Redesigning a helical minibinder for a lipocalin-like protein

The starting design was a 77-residue minibinder that laid three of its four helices against the strands and loops of its target, a lipocalin-like domain-containing protein from Prevotellaceae. All structures here were modeled, so every effect on binding is a prediction rather than a measurement.

Target sequence: MKRYAWLIAIGCMLLTLAACDWESSDNGNLDGFWQMTDVDTLATGGHENVKEQALTWSFQGCILEVRQATHKGTPIYIFKFSHEGDVLKTFNPYLNNRDMEDPLVEDVKDIEPFGFSALSQQFKVLKLTGSRLILQSPTLRLTFRKY

Starting binder: MIQRIIEAVIELRQNRNLSRDEKRRRAEALLRIFERFYRDNHDDFDDDERQLLIFLYFKIMDLINDPDYFERLRRRR

Backbone model:
């Protein structure tokens, strides 16, 4: 019978609805501009103050925008994201460059300076207030201040 | 003062009710406010404030150069 067709249609509709609703997204305290201040390497306990690198994460709508805000022309990468409870997922990065037709990021090394170790990345949200964000990936803990 | 500029940038980026030309004009007006604020205060900024101001300048210029910037990002699938 057609029960599978109904389940597929509902699943497709749910996938469409589960995609970030970019027109009505309100991400609470996550929304806005963040500067990374510290990176901790979990395996070694190493610490690095990265404030002078001006590594920025900007959440707005369904979009995470990362950029090193040191000078004109640094690359801008755009991710989709989802945030549910204490889990932040980032995925499908592309280089924001219209002349190149916004190519997908294929080499994780391009985004590693911003705290990523994979093209699809899950973070545990250890802290999220109006002024502080702390994310933990499998390898790193990233600390941000709110601009 | 800086917080007001931040809020204006965020609002302008995501505003869905403005035409492309109106967004550009408002981004240009925001740049003039930013530049006046910078000129009037630049000797008093600490390093954290300077980094934030560089970031905001880039965000404002992104909107001037591409007023549909955020809409284009929203449409990409």

On helix 1, the binder's I6, V9 and I10 gathered around target F33. Helix 3 placed F55 against target F33, T56, A69 and Y147, with F58 beside target R67 and the A69 to K72 loop. Helix 4 brought F70 and L73 onto a hydrophobic patch formed by target I63, I78 and Y94. This design was the first baseline, meaning the best design so far, from which each mutant was made and against which it was judged. Mutations always refer to the binder.

1. V9W+I10V was predicted to bind far worse. The tryptophan still lay against target F33, but the shorter valine lost both that ring and the backbone hydrogen bond to target Q60. Binder R13 also lost its salt bridge to target E65, suggesting that the redistributed bulk unsettled helix 1.

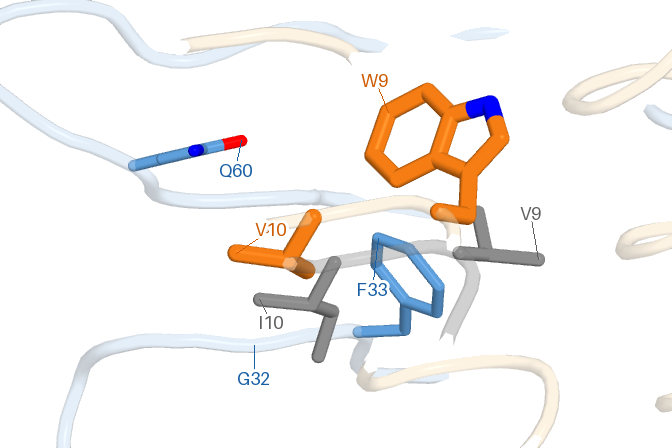
V9W and I10V near target G32, F33 and Q60, with old side chains in gray, new ones in orange and target residues in blue. Dashes in these pictures mark polar contacts in a single prediction; the text goes by what most predictions agree on, which may be fewer bonds.

2. Predicted binding was far worse for D48P+F58A+D62L, which could not be placed reliably on the target. The aspartates had formed salt bridges with target K51 and R67, and binder F58 had covered the target loop around H71. Removing both charges and the ring may have left helix 3 too little grip.

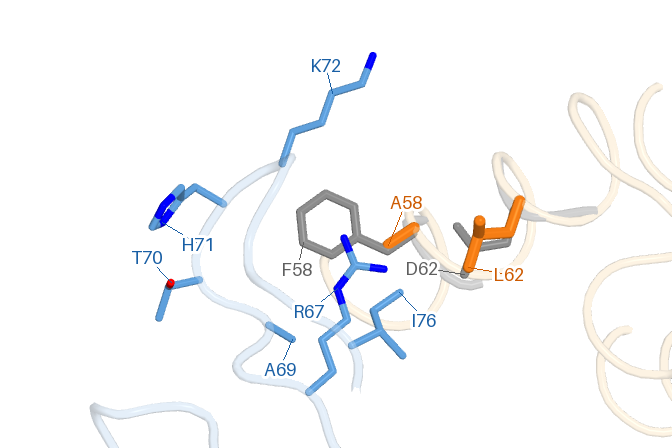
F58A and D62L, overlaid on the earlier pose, beside target R67, A69 and H71.

3. F58W+E71D+R72L also came out far worse in predicted binding. The larger tryptophan kept target R67, H71 and K72 but lost A69 and T70. Leucine could not replace binder R72's hydrogen bond to target N96 or its salt bridge to target D102. Binder position 71 made no lasting contact either way, so the other two mutations seemed likelier causes.

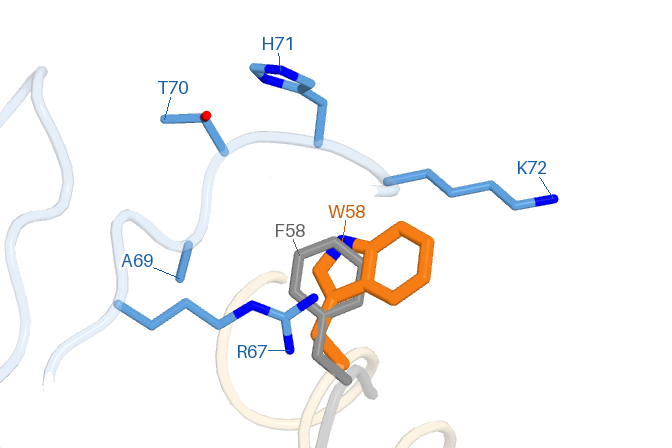
F58W with target R67 and the loop from A69 to K72.

4. The mutant R13K+L52V+L73N was predicted to bind far worse, and its placement was uncertain. Binder R13 had bonded to target Q60 and E65, L52 had touched target Y147, and L73 had rested on target I63, I78 and Y94. Polar asparagine plausibly suited that greasy patch poorly, though it was not tested alone.

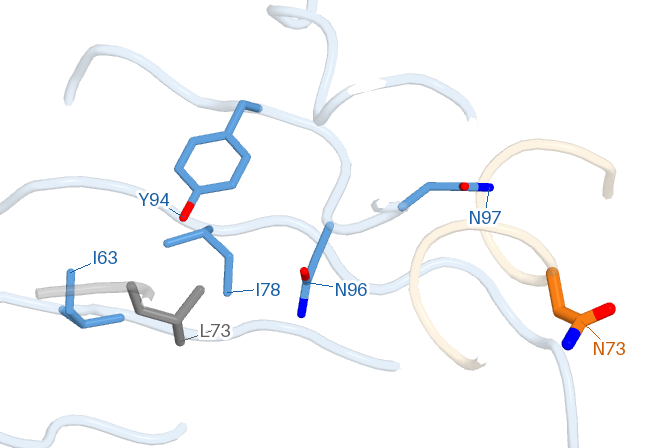
L73N, overlaid on the earlier pose, among target I63, I78 and Y94.

5. Q14S+Q51E was predicted to bind better and became the baseline. Serine preserved the hydrogen bond to target Q60. Glutamate kept the one to target Q35 and, as the pose shifted, added salt bridges to target K51 and R145. Offering those two positive groups a negative charge without extra bulk was the likeliest source of the gain.

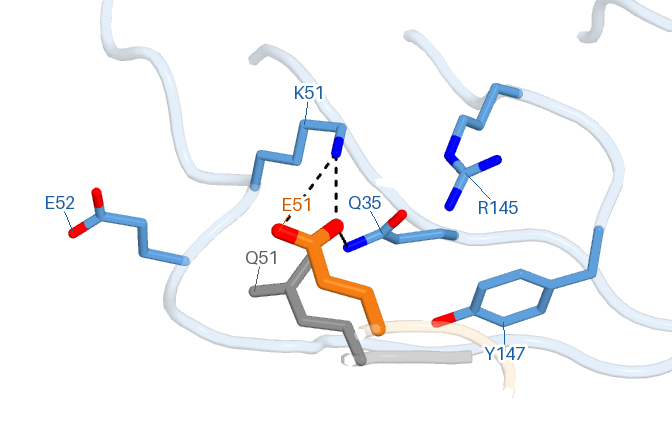
Q51E beside target Q35, K51 and R145.

6. With D66E+R76K, the design was expected to bind worse. Both swaps conserved charge: glutamate still paired with target R98, and lysine still met target K80, Y94 and D102. The binder shifted, however, and its R13 lost bonds to target S58 and E65, so the cost may have arisen away from the mutations.

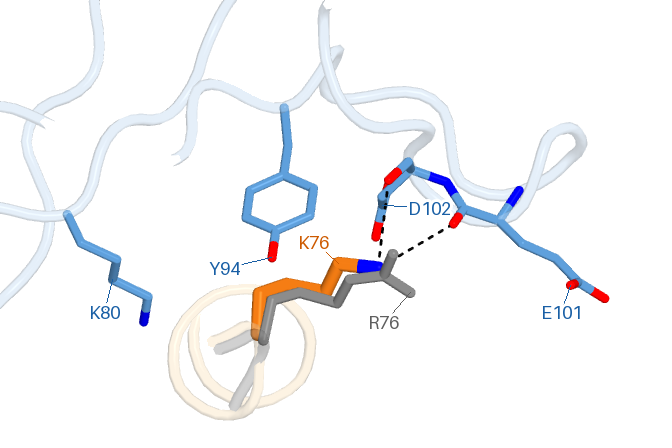
R76K with target K80, Y94, E101 and D102.

7. Y69R+L73Y left predicted binding about the same and was not kept. Arginine turned a hydrogen bond with target E65 into a salt bridge, but sat near the positive target R67. The new tyrosine reached target Y94 and hydrogen-bonded to target N96 and D102. Repulsion and binder R13's lost contacts may have offset these additions.

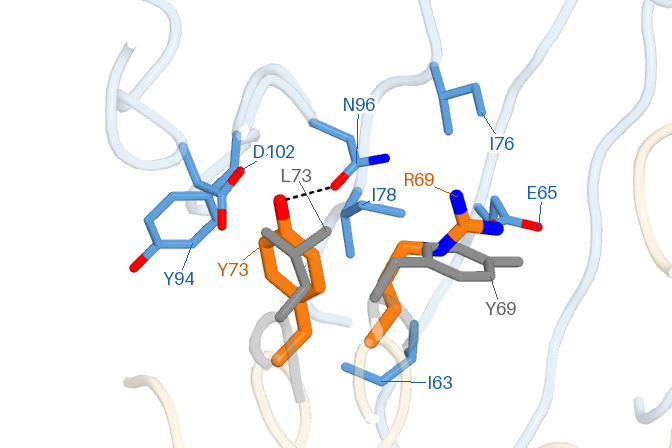
Y69R and L73Y near target E65, I78, Y94, N96 and D102.

8. S14Y+F55H+R72Y was predicted to bind far worse, with no dependable pose. Binder S14 had bonded to target Q60, R72 to target N96 and D102, and F55 had nestled among target F33, T56, A69 and Y147. The more polar histidine probably fitted that largely nonpolar site badly, although either tyrosine could have contributed.

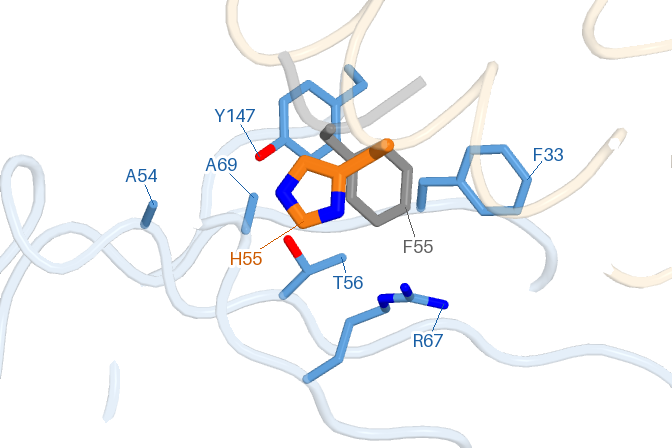
F55H among target F33, T56, A69 and Y147.

9. For D62E+D68A+R74Y, modeled binding was far worse, and the binder adopted a different pose. Its D62 and D68 had formed salt bridges with target R67 and R98, and both links vanished. The new glutamate and tyrosine lay against target W22. Keeping a negative charge at binder position 62 did not guarantee keeping its partner.

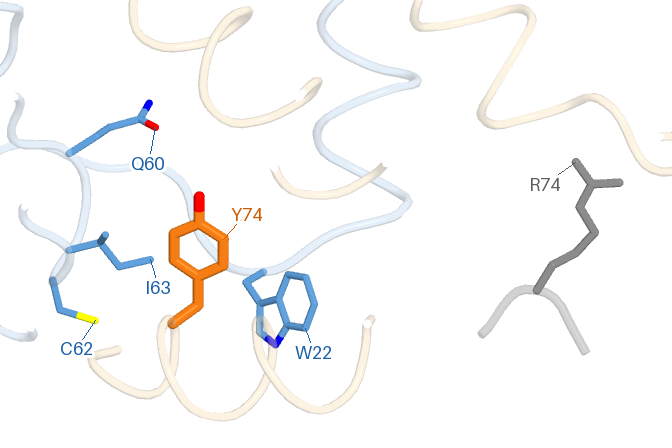
R74Y near target W22 and I63, with the old binder overlaid on the new pose.

10. Y69L+E71R was expected to bind far worse and gave no trustworthy placement. Leucine lacked the hydroxyl with which binder Y69 could bond to target E65. Binder E71 had sat near the negative target E23, so reversing its charge looked helpful on paper, but the pair showed no such benefit.

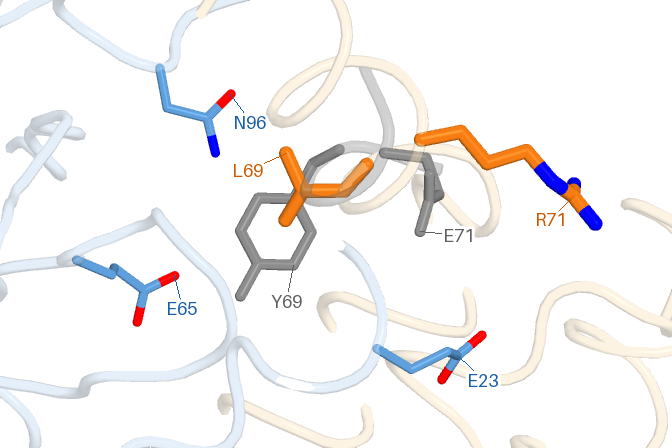
Y69L and E71R with target E23, E65 and N96.

11. F58L+L73F gave better predicted binding, and both mutations were carried forward. Leucine retained target R67, A69, H71 and K72, letting go of T70. Phenylalanine kept target I78, N96 and D102 while adding Y94 and a backbone hydrogen bond to target K80. The broader ring may have filled that surface better, though the two effects were not separated.

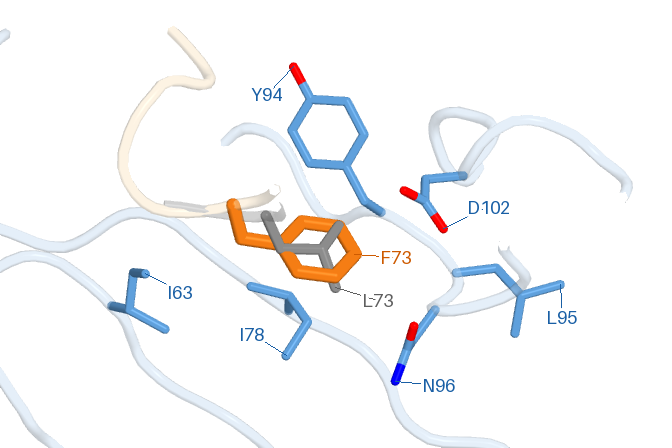
L73F beside target I78, Y94, N96 and D102.

12. Y69L+F70G was predicted to bind far worse than the new baseline. Leucine touched target I78 but gave up the hydrogen bond to target E65. Glycine, lacking a side chain, only grazed target I63, where phenylalanine had covered both it and Q60. Glycine may also have destabilized helix 4.

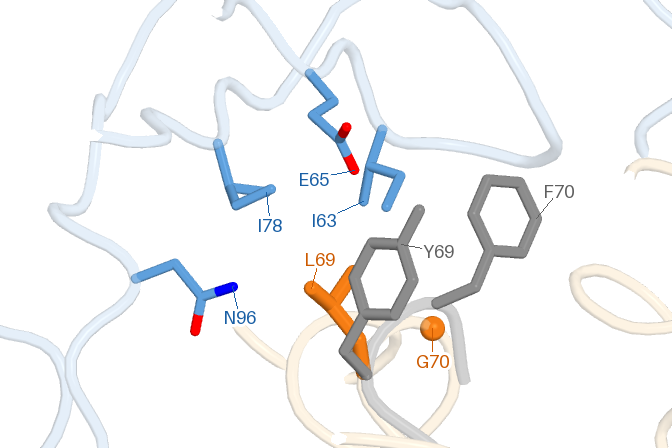
Y69L and F70G near target I63, E65 and I78, with the old binder overlaid on the new pose.

13. The prediction for L58K+R74Q was worse binding. Lysine lost leucine's contacts with target H71 and K72 and brought a positive charge close to target R67, a plausible penalty. Glutamine gained hydrogen bonds to the target backbone at Q60 and C62, along with nearby packing, but these did not rescue the mutant.

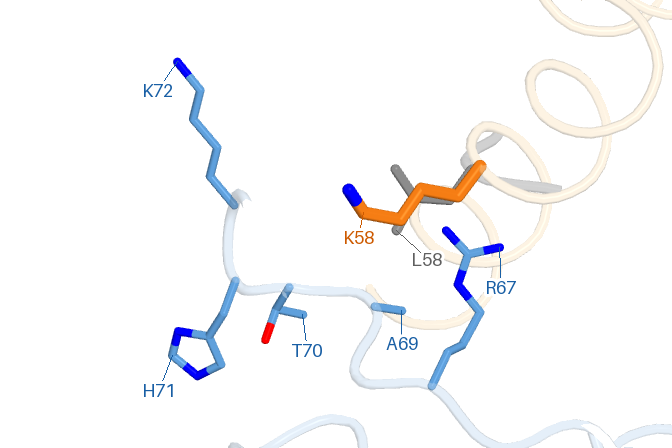
L58K beside target R67, A69, H71 and K72.

14. R20A+Y57A+L58T was also expected to bind worse. Binder R20 no longer sat near the like-charged target R98, but removing binder Y57 cost a hydrogen bond to target K72. Threonine bonded to the backbone of target T70 while losing H71 and K72. Thinner coverage of this loop probably outweighed the gains.

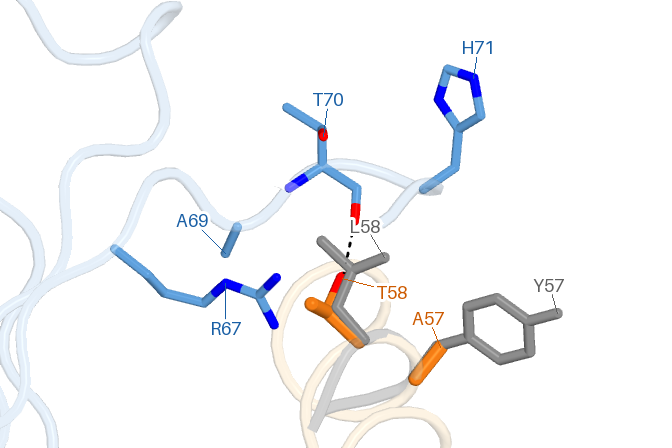
Y57A and L58T near target R67, T70 and H71, with the old binder overlaid on the new pose.

15. I10M+L52V+M61E was predicted to bind better and became the baseline. The long, flexible methionine kept target F33 and Q60 and extended to D31 and G32, while binder Q3 and I6 picked up target Y147. Valine still touched that tyrosine, and glutamate mostly withdrew from target K72. A better-seated helix 1 was a reasonable, though unproven, explanation.

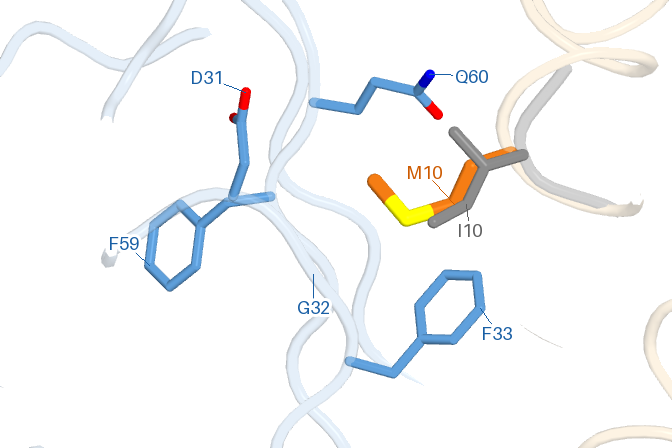
I10M with target D31, G32, F33 and Q60.

16. Computed binding was worse with L56F+L58M+F73Q. The new phenylalanine reached target F33 and Y147, but methionine lost target R67 and K72. Glutamine kept target I78 and hydrogen-bonded to D102 while surrendering the ring's contacts with target Y94 and N96. As with asparagine earlier, an amide seemed a poor substitute for nonpolar surface here.

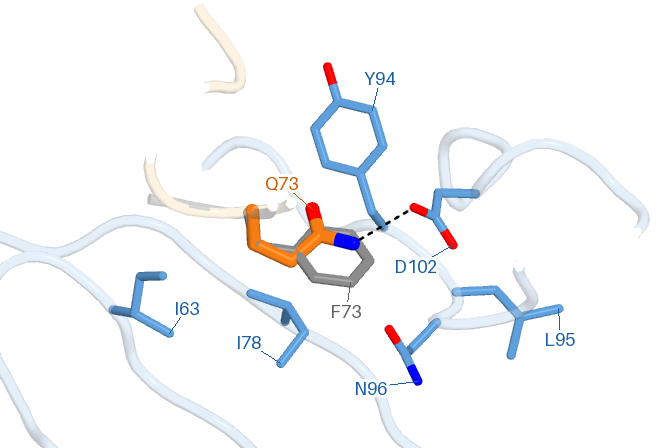
F73Q among target I78, Y94, N96 and D102.

17. R16Y+R77K was predicted to bind about as well as the baseline, which stayed in place. Tyrosine dropped the salt bridge to target E23, suggesting that this link mattered little. Binder position 77 bonded to target N92 through its backbone, which lysine could do as readily as arginine.

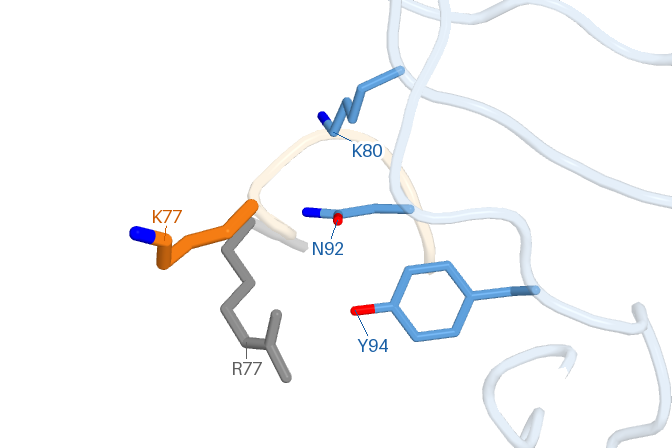
R77K near target K80, N92 and Y94.

18. D48E+R74N made little difference to predicted binding and was set aside. Glutamate kept the salt bridge to target K51 and added one to R145, while asparagine gained contacts with target W22, C62 and I63. The contacts did not explain why these additions brought no improvement.

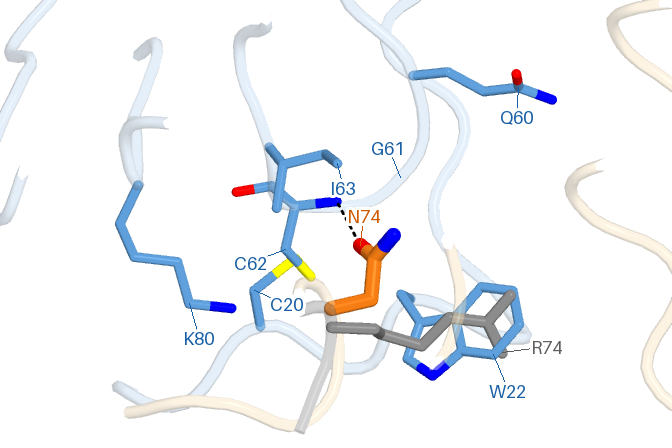
R74N beside target W22, C62, I63 and K80.

19. With R13T+L58Y+F73L, predicted binding was roughly unchanged, so the baseline stood. Threonine lost arginine's bonds to target Q60 and E65, tyrosine lost target R67, and leucine lost target Y94. Fresh packing may have compensated, as binder F55 reached target R67 and binder L56 and K59 settled against target F33.

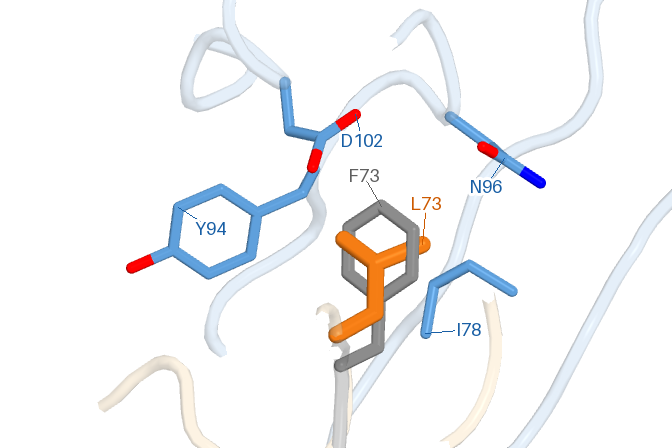
F73L near target I78, Y94, N96 and D102, with the old binder overlaid on the new pose.

The best design was mutant 15, which carried I10M+Q14S+Q51E+L52V+F58L+M61E+L73F. It was predicted to bind far better than the start, and its interface was modeled with confidence.

Final binder: MIQRIIEAVMELRSNRNLSRDEKRRRAEALLRIFERFYRDNHDDFDDDEREVLIFLYLKIEDLINDPDYFERFRRRR

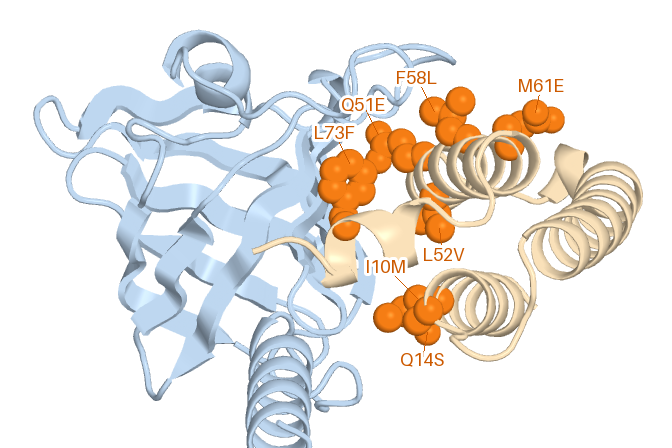
The final complex, with the target in pale blue, the binder in pale orange and side chains that differ from the start as orange spheres.

The predictions favored nonpolar coverage of two target patches. Around target F33 and Y147, that meant binder I6, V9, M10, V52 and F55. Around target I63, I78 and Y94, it meant binder F70 and a leucine or aromatic ring at position 73. Beside the target's H71 loop, leucine served at binder position 58 and tyrosine was tolerated, whereas mutants carrying alanine, threonine, lysine, methionine or tryptophan there fared worse.

Around that packing, the predictions favored matched polar partners: acids at binder positions 48 and 51 facing target K51 and R145, binder D62 facing target R67, a hydrogen-bond donor at binder position 69 for target E65, and binder R72 for target N96 and D102. They argued against stripping those partners, replacing the binder's F55 or F70 ring, or putting an amide side chain at its position 73. Because every mutant combined changes, these preferences remained inferences, and extra contacts alone did not ensure better predicted binding.